# Reading a Binding Site: Worked Problems on a Bacterial HTH arsR-Type Domain

At the center of this site a phenylalanine projects from a target helix, and five binder phenylalanines gather around it. The target is an HTH arsR-type domain-containing protein from bacteria, of a family known for DNA-binding transcription regulators. The binder is a 71-residue, three-helix miniprotein.

Target sequence: MDKQKAARQKSRALVFKALAHPSRLSIVEALVEGEHCVNELTDLLGIDASTTSRHLAILRNAGLIADEKRGACVYYRLQCTCVLTFIECVESVISRRADVDAGVPFEPAPSCRS

Starting binder sequence: SPYSIFADFFSLFGKALSKNPDPELRKAIADFAEIFVKIVETSDDDGVNDELVAELVQAWDKILEAARRNS

Computed backbone of the complex, before any changes:
């Protein structure tokens, strides 16, 4: 197997795997609105802090979020709002699946046109 | 980088849903979207189904192959 292709496939798997989880999608949606610390994200998710931290590590390792320590708290931010745009594009295809199957042209969601 | 993956997706997404899209590209985009949602729906705690993730990566490759045939 071509080493470059194998490395590319592994990188893609990491990004898609990181996004394809309901808690991690909720984190991404919250971070579009602004930076949040772990406690705020834990409250939003309604799960324990250790699980929240694990989700954040997965997102960070995929390059999707960045962190900054400010005193006793670590704050997280999105690296790219394009992550939310990607999610919205996927959702628009699913909601319009009958049109897609029939070959009907449709305008994508406004966020997908960029 | 994750930027390049999303940029590629948006370009191919636009092609697949344009006025006269290639049926193969259109189907590949739709199949990819369905697999992604299935992974989300079957995820538990902090885990995802790795077999479905492998299927998703393969579906992504099919999008790229369909795009090459029509470029």
């Amino acid at each position: 197997m071509d080493k470059q292709k194998a490395a590319r496939q592994k990188s893609r798997a990491l990004v898609f795997k990181a996004l394809a989880h309901p808690s991690r999608l909720s984190i991404v949606e919250a971070l579009v609105e602004g930076e949040h610390c772990v406690n705020e994200l834990t409250d939003l998710l309604g799960i324990d802090a250790s699980t929240t931290s694990r989700h954040l590590a997965i997102l960070r390792n995929a390059g999707l979020i960045a962190d900054e320590k400010r005193g006793a708290c670590v704050y997280y931010r999105l690296q790219c709002t394009c992550v939310l745009t990607f999610i919205e594009c996927v959702e628009s295809v699913i909601s319009r699946r009958a049109d897609v199957d029939a070959g009907v042209p449709f305008e994508p969601a406004p966020s997908c046109r960029s | 980088s994750p930027y390049s993956i999303f940029a590629d997706f948006f370009s191919l997404f636009g092609k697949a849903l344009s006025k006269n899209p290639d049926p193969e590209l259109r189907k590949a985009i739709a199949d990819f979207a369905e697999i992604f949602v299935k992974i989300v729906e079957t995820s538990d705690d902090d885990g995802v189904n790795d077999e479905l993730v492998a299927e998703l990566v393969q579906a992504w490759d099919k999008i790229l192959e369909a795009a090459r045939r029509n470029s």

The central residue is the target's Phe86, met by the binder's Phe6, Phe9, Phe10, Phe32 and Phe36. Charge matters around it too: binder Glu34 pairs with target Arg97, and binder Asp50 with target Lys17. All structures and binding effects here are computed from models; none has been tested by experiment.

Each candidate alters the incumbent, the best design so far, which at first is the starting binder.

## 1. Y3N + D50W

Problem: On helix 1, Tyr3 hydrogen-bonds through its side chain to the backbone of target Gln79 and touches target Cys80 and Cys82. On helix 3, Asp50 forms a salt bridge with target Lys17. What happens when both are replaced?

Solution: Predicted binding is weaker, and the incumbent stays. Asn3 turns to target Cys80, Cys112, Arg113 and Ser114, with a side-chain hydrogen bond to the backbone of Arg113. Trp50 still touches Lys17 but, being uncharged, cannot pair with it, which probably contributes to the loss.

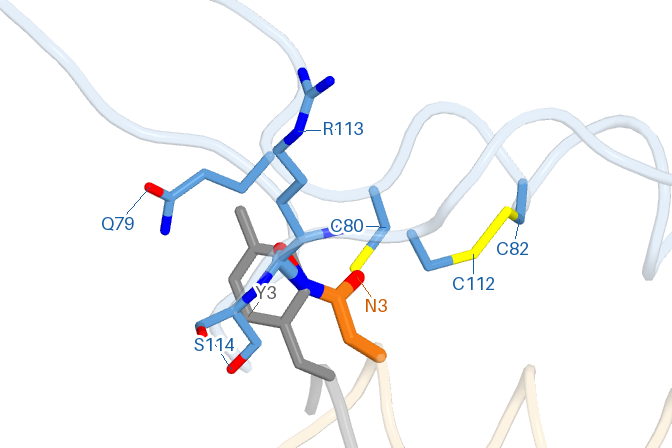
Y3N with target Gln79, Cys80, Cys82, Cys112, Arg113 and Ser114 (blue); the old side chain is gray and the new one orange. Throughout, dashed lines are the polar contacts of just the one model drawn; the text goes by what most predictions agree on, which may be fewer bonds.

## 2. F36L + V48Y + V53A

Problem: Phe36, on helix 2, meets target Leu19, Ala20 and Phe86. Val48, in a loop, touches target Lys17 and His21, and Val53, on helix 3, touches Lys17. Can all three change together?

Solution: The candidate brings a large predicted loss and is dropped. Its modeled pose is too uncertain for new contacts to be read. Leu36 and Ala53 are both smaller than what they replace, so lost apolar contact is a plausible cause, though the three replacements cannot be separated.

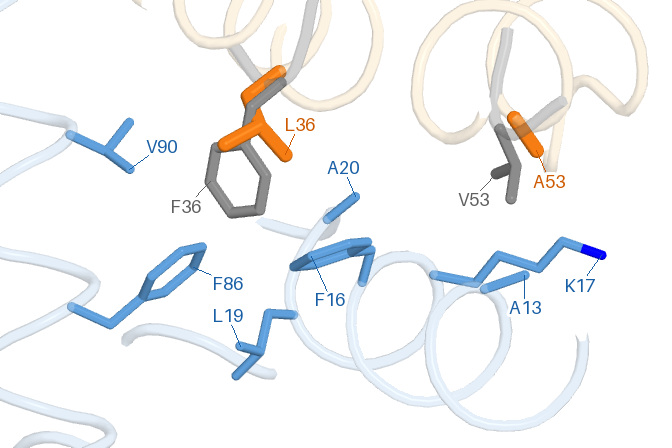
F36L and V53A with nearby target residues, including Lys17, Leu19, Ala20 and Phe86.

## 3. D50E + L56Y

Problem: Asp50 pairs with target Lys17, and Leu56, also on helix 3, rests against target Phe16. One replacement keeps the charge; the other brings in a larger, more polar side chain. Does the pair help?

Solution: It is computed to be strongly unfavorable, so the incumbent is unchanged. No dependable pose emerges. The bulk of Tyr56 may fit poorly beside Phe16, but D50E could share the blame.

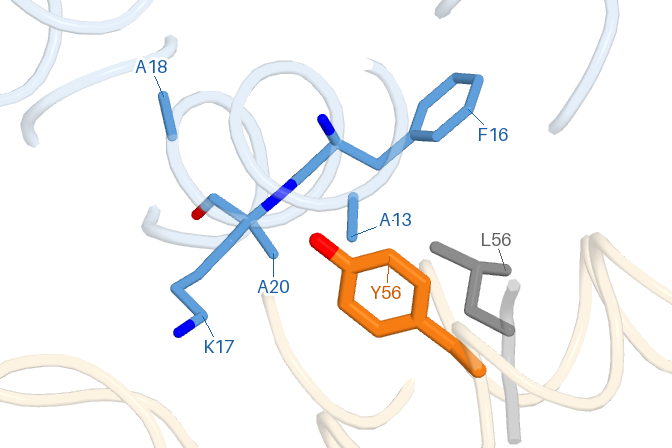
L56Y with target Ala13, Phe16, Lys17, Ala18 and Ala20.

## 4. I29Q + G47D

Problem: Ile29, on helix 2, only grazes target Val93, and Gly47, in a loop, just reaches target His21. Do such marginal positions tolerate polar replacements?

Solution: Predicted affinity is lower, and the incumbent remains. Neither new side chain holds a lasting contact with the target, and the binder shifts. Tyr3 loses its hydrogen bond to Gln79, while Asp45 gains a salt bridge with target Arg54. Polar Gln29 probably suits the neighborhood of apolar Val93 less well than Ile did.

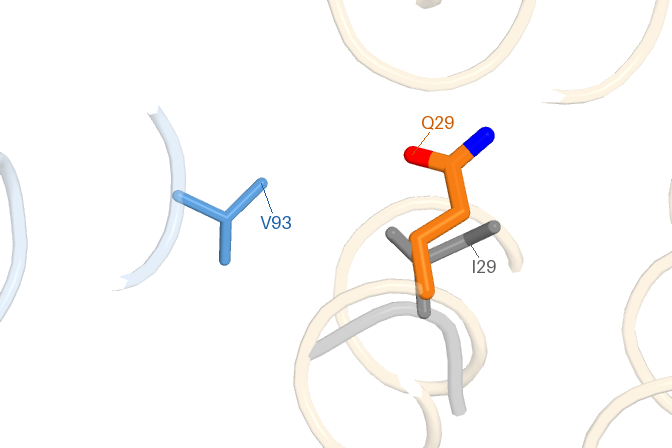
I29Q with target Val93.

## 5. F36L + V57F

Problem: Leu36 returns, this time with a larger residue at Val57 on helix 3. Phe36 touches target Leu19, Ala20 and Phe86; Val57 touches target Gln9 and Ala13. Does the new partner change the result?

Solution: No; predicted binding is much weaker, and the candidate is set aside. Again the pose is too unsure to supply contacts. Leu36 may fill less of the space beside Phe86, but Phe57 is an equally possible culprit.

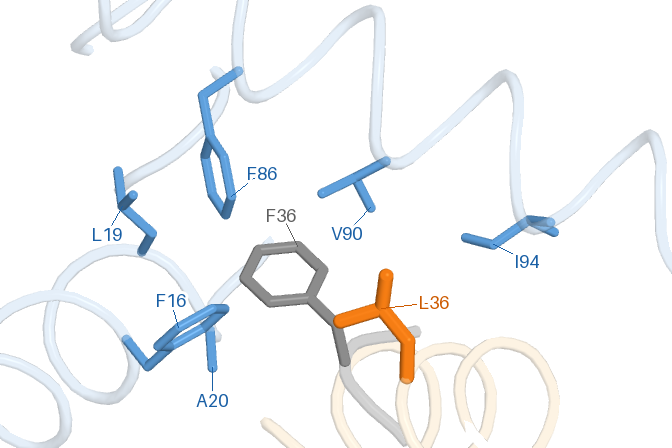
F36L with target Phe16, Leu19, Ala20, Phe86, Val90 and Ile94.

## 6. P2D + L17V + S18T

Problem: Near the start of helix 1, Pro2 sits on target Gly63. At its far end, Leu17 meets target Phe106, and neighboring Ser18 lightly brushes target Pro105. What do three modest changes in size and polarity do?

Solution: They are expected to reduce affinity, so the incumbent holds. Asp2 has only a glancing contact with target Ser11, Val17 moves to target Val104, and Thr18 merely grazes that same valine. The shorter Val17 no longer reaches Phe106, a possible reason for the loss.

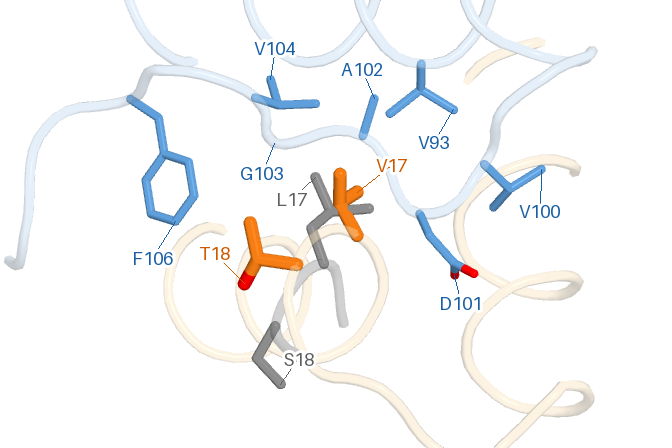
L17V and S18T with target residues including Val104 and Phe106.

## 7. A33F + D46Q + L56Y

Problem: Ala33, on helix 2, nestles against target Val90, Val93 and Ile94. Asp46, in a loop, pairs with target Arg54, and Leu56 touches target Phe16. Is there room for two larger rings, and can the loop charge go?

Solution: The predicted loss is large, and the incumbent survives. The model gives no trustworthy arrangement. Phe33 is far bulkier than Ala, so crowding against the target helix is a reasonable suspicion, not an isolated cause.

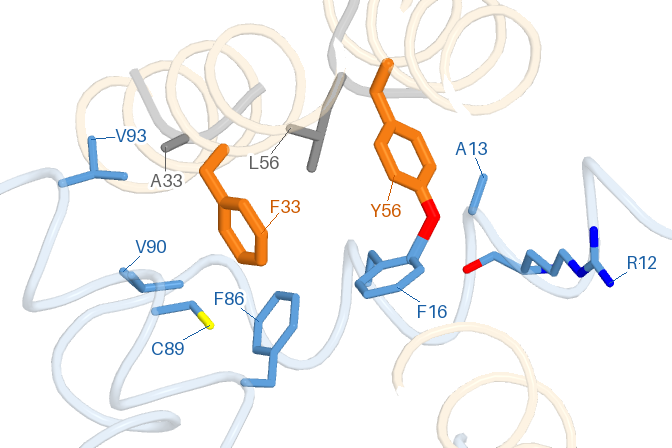
A33F and L56Y with target residues including Phe16, Val90 and Val93.

## 8. L17R + W60Y

Problem: Leu17 touches target Phe106, while Trp60, on helix 3, lies on target Arg12 and Phe16. Can a positive charge serve at 17, and a smaller aromatic at 60?

Solution: Predicted affinity is higher, and this candidate becomes the incumbent. Arg17 makes only slight contact with target Asp99 and Phe106. Tyr60 keeps both of Trp60's contacts, and binder Pro2 and Phe6 each gain target Val15. Retained aromaticity may explain why position 60 tolerates the change; the contacts do not clearly account for the gain.

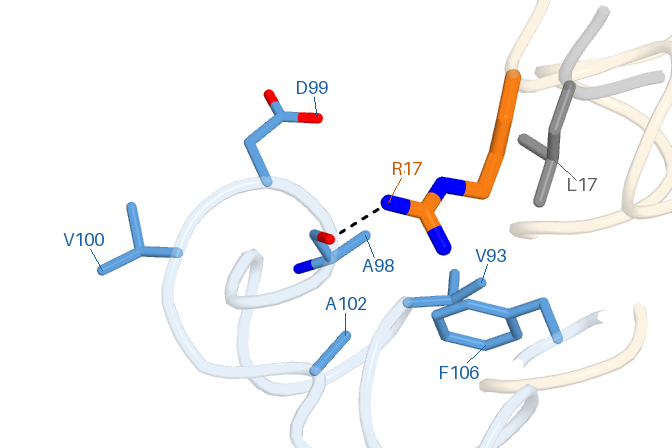
L17R with target Val93, Ala98, Asp99, Val100, Ala102 and Phe106.

## 9. P2K + F6I + F36V

Problem: In the new incumbent, Pro2 touches target Val15, Gly63 and Leu64. Phe6 spans Val15, Leu19, Leu64, Cys82, Val83 and Phe86, and Phe36 meets Leu19, Ala20, Phe86 and Val90. Can smaller apolar groups replace the two rings while Lys enters at 2?

Solution: The combination is computed to be highly unfavorable and is not carried forward. Its pose cannot be relied on. Ile6 and Val36 probably leave apolar space underfilled, although Lys2 may also contribute.

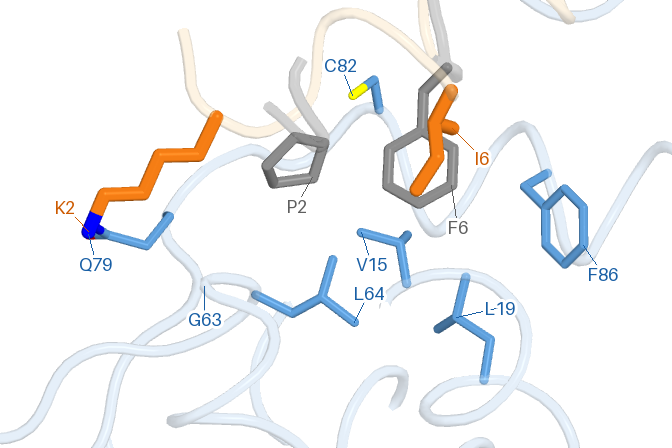
F6I and P2K with target residues including Val15, Gly63, Leu64 and Phe86.

## 10. F6K + S43D

Problem: Phe6 has the broad apolar contacts just described. Ser43, in a loop, hydrogen-bonds through its side chain to the backbone of target Ala20 and touches target His21. What if both become charged?

Solution: Predicted binding falls sharply, leaving the incumbent in place. Lys6 keeps only a contact with target Cys80, Asp43 finds no stable partner, and the binder shifts. A positive charge is likely a poor match for the apolar surface that Phe6 covered.

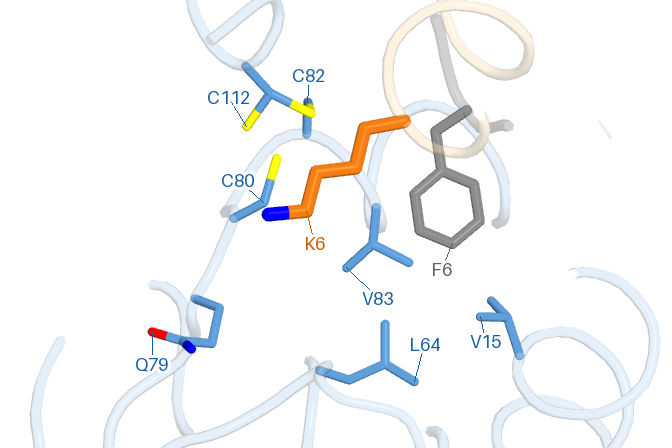
F6K with target Val15, Leu64, Gln79, Cys80, Cys82, Val83 and Cys112.

## 11. F6L + L56G + D61N

Problem: Phe6 covers its apolar patch, Leu56 touches target Phe16, and Asp61, on helix 3, pairs with target Arg12. How much side chain can be trimmed?

Solution: Not this much, by the prediction: the loss is large and the incumbent stands. No pose is firm enough to interpret. Gly56 has no side chain to meet Phe16, one likely weakness among three changes.

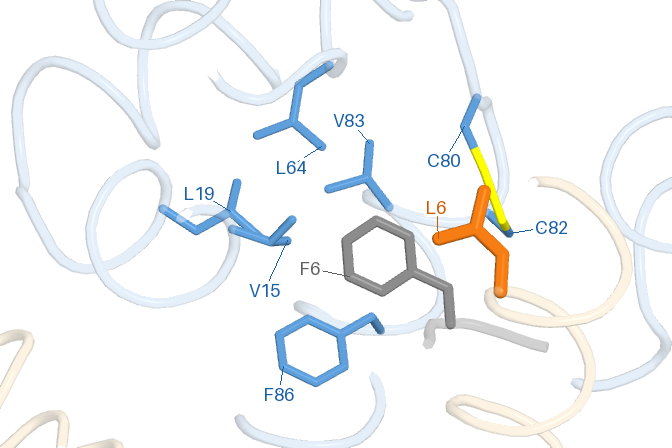
F6L, laid onto the earlier design's pose, with target residues including Val15, Leu19, Leu64 and Phe86.

## 12. F13E + I39T + S43A

Problem: Phe13, on helix 1, touches target Cys89, Val93 and Phe106. Ile39, on helix 2, rests on target Ala20, and Ser43 hydrogen-bonds to that alanine's backbone while touching His21. Can a charge replace the ring while the other two positions change polarity?

Solution: The candidate is expected to enhance affinity and is the new incumbent. Glu13 keeps Val93 and forms a salt bridge with target Arg96. Thr39 still touches Ala20, and Ala43 still touches His21 without the hydrogen bond. The new charge pairing is a likely contributor, though not one tested alone.

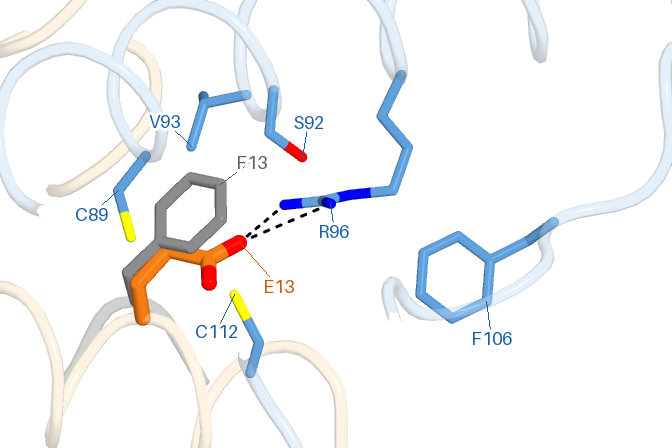
F13E with target Cys89, Ser92, Val93, Arg96, Phe106 and Cys112.

## 13. I5L + R17K

Problem: Ile5, on helix 1, touches target Arg12, Val15 and Phe16. Arg17 now lies against target Arg96 despite their matching charges. Do two conservative replacements improve matters?

Solution: Predicted affinity is lower, so the incumbent stays. Leu5 keeps Arg12 and Phe16 but loses Val15; Lys17 leaves Arg96 for target Phe106. Easing the charge clash brings no net gain, and the contacts do not settle why.

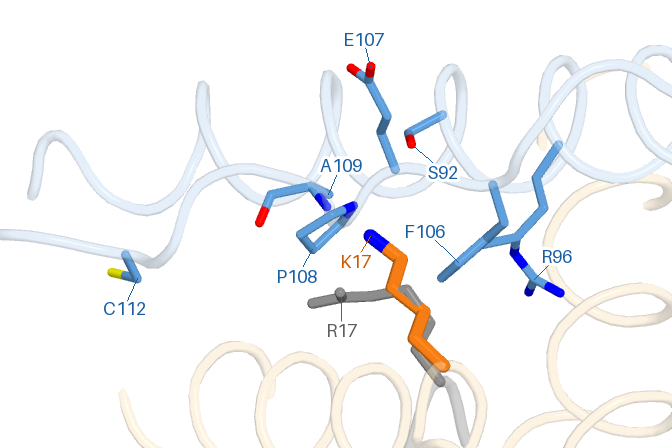
R17K with target residues including Arg96, Phe106 and Cys112.

## 14. S1P + F6Y + E34A

Problem: Ser1 only skims target Ser11, Phe6 covers its apolar patch, and Glu34, on helix 2, pairs with target Arg97. What do a rigid start, an added hydroxyl and a lost charge do together?

Solution: Predicted binding is weaker, and the candidate is passed over. Tyr6 gains a side-chain hydrogen bond to the backbone of target Gly63 but loses Val15, Leu19 and Phe86. Pro1 and Ala34 have no steady contact. Uncharged Ala34 cannot pair with Arg97, a probable part of the cost.

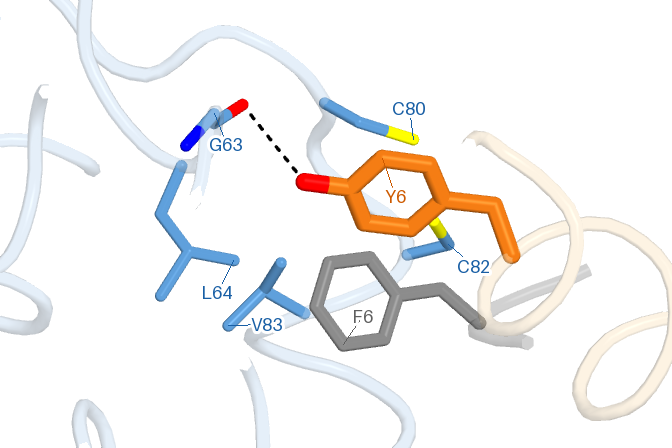
F6Y, with the old binder laid onto the new pose, beside target Gly63, Leu64, Cys80, Cys82 and Val83.

## 15. F36M + D45P + D61Q

Problem: Phe36 meets target Leu19, Ala20 and Phe86. Asp45, in a loop, hydrogen-bonds through its backbone to target Arg54, and Asp61 grazes target Gln9 and Arg12. Can a long, flexible apolar chain stand in for the ring?

Solution: Predicted affinity is essentially unchanged, so the incumbent is kept. Met36 holds Ala20 and Phe86, trading Leu19 for Val90. Pro45 lightly touches His21, Thr51 and His55, while Gln61 hydrogen-bonds to Arg12. Met is longer than Leu or Val, which may help it preserve contact here.

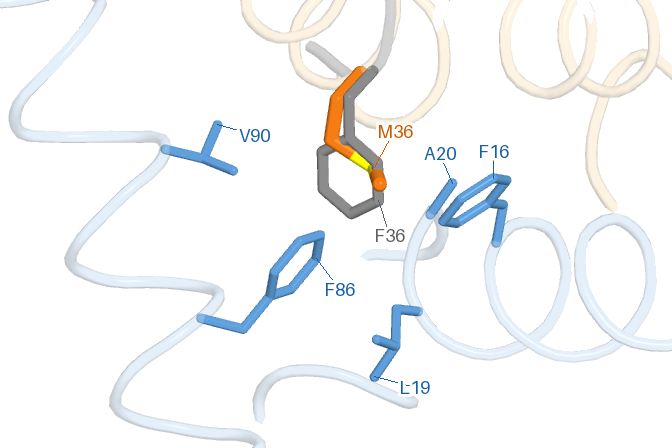
F36M with target Phe16, Leu19, Ala20, Phe86 and Val90.

## 16. F10I + A30V

Problem: Phe10, on helix 1, touches target Thr85, Cys89 and Cys112. Ala30, on helix 2, scarcely reaches target Val93. What if one apolar residue loses its ring and the other grows?

Solution: There is a predicted gain, and the candidate takes over as the incumbent. Ile10 keeps all three contacts and adds Phe86; Val30 settles on Val93 and target Arg97. Val30's extra apolar surface probably helps, but the two effects remain unseparated.

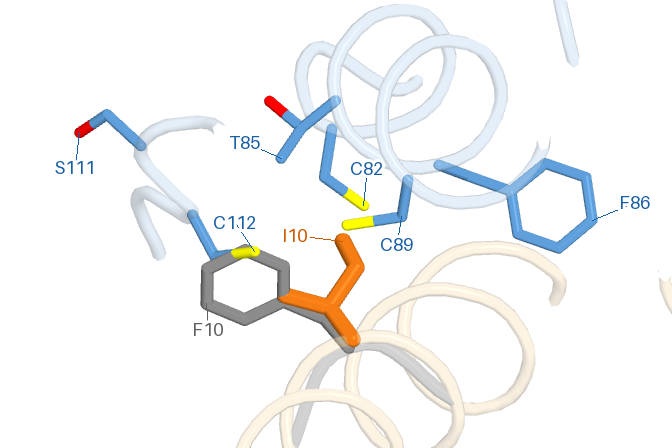
F10I with target Cys82, Thr85, Phe86, Cys89, Ser111 and Cys112.

## 17. P2L + E34R + A43L

Problem: Pro2 touches target Val15 and Gly63, Glu34 pairs with target Arg97, and Ala43 rests on target His21. Can two larger apolar residues offset a reversed charge?

Solution: Apparently not: the candidate is computed to be unfavorable, and the incumbent remains. Leu2 reaches Val15 and Leu64, and Leu43 adds target Pro22 to His21. Arg34, however, now faces Arg97, and repulsion between these positive charges is the likeliest drawback.

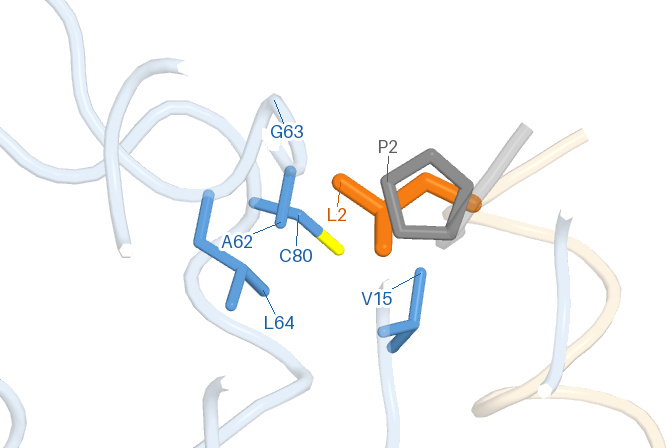
P2L with target Val15, Ala62, Gly63, Leu64 and Cys80.

## 18. F6L + R17M + F32I

Problem: Phe6 touches seven target residues: Val15, Leu19, Leu64, Cys80, Cys82, Val83 and Phe86. Arg17 lies by target Arg96, and Phe32, on helix 2, meets target Phe16 and Phe86. Will aliphatic side chains do instead?

Solution: Predicted affinity drops heavily, and the incumbent is retained. Leu6 loses Leu64 and Cys80, Met17 moves to target Val100 and Phe106, and Ile32 has no steady contact. Losing Phe32's ring between two target aromatics is a plausible cause, alongside the other changes.

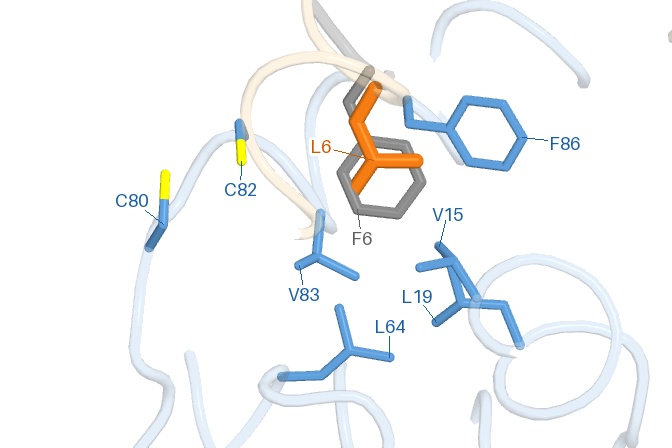
F6L with target Val15, Leu19, Leu64, Cys80, Cys82, Val83 and Phe86.

## 19. I5E + T39I

Problem: Ile5 touches target Arg12, Val15 and Phe16, and Thr39 rests on target Ala20. Is a chance to pair with Arg12 worth placing a charge at 5?

Solution: The predicted loss is large, and the incumbent stands. Glu5 does form a salt bridge with Arg12 and still touches Phe16, but it loses Val15; Ile39 keeps Ala20. A charge beside apolar Val15 and Phe16 probably costs more than the pairing returns.

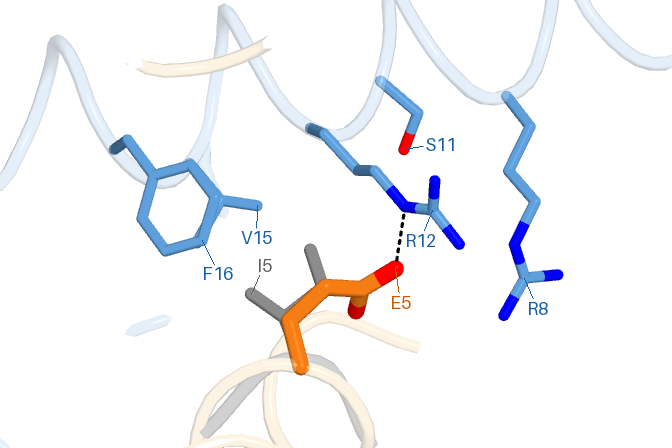
I5E with target Arg8, Ser11, Arg12, Val15 and Phe16.

## The Overall Best

The best design is the candidate from problem 16. It carries F10I + F13E + L17R + A30V + I39T + S43A + W60Y, and its predicted binding is far stronger than the starting binder's.

Final binder sequence: SPYSIFADFISLEGKARSKNPDPELRKAIVDFAEIFVKTVETADDDGVNDELVAELVQAYDKILEAARRNS

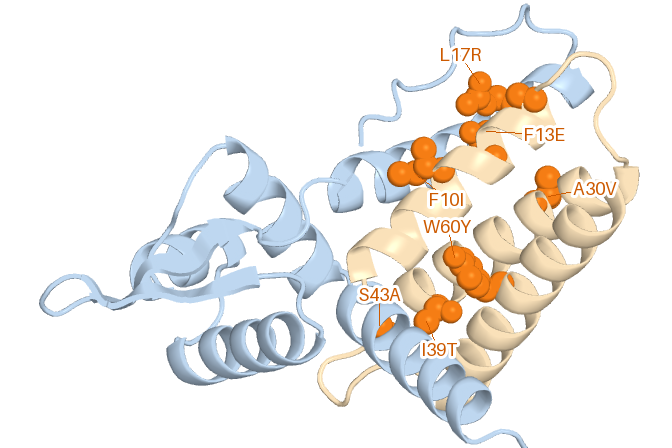
The whole final complex, with the target pale blue, the binder pale orange, and side chains that differ from the start as orange spheres.

## What This Target Wants from a Binder

The predictions favor a broad apolar face on helix 1, centered on target Phe86. Phe6 is its widest contact: Leu, Ile, Tyr and Lys all accompany losses there, though never alone. Position 5 favors Ile over Leu or Glu, with the same caution. Position 10 accepts Ile.

On helix 2, position 36 needs a large apolar side chain; Met is tolerated in company, whereas candidates with Leu or Val fare much worse. Phe32 appears worth keeping, and small Ala33 is the safer choice beside Val90 and Val93. Val suits position 30.

Charge should complement the target's arginines and lysine. Glu13 faces Arg96, Glu34 faces Arg97, and Asp50 faces Lys17; candidates that remove or reverse the last two charges do worse. Position 17 is a reminder that charge is not everything: Arg is carried forward despite lying near Arg96, while candidates with Val, Lys or Met lose.

On helix 3, Leu56 is best left alone, since candidates with Tyr or Gly do much worse, and Tyr60 serves well. Above all, the predictions advise against putting charge into the apolar center or shrinking its large side chains. Because nearly every lesson comes from combined replacements, single changes would be the natural next test.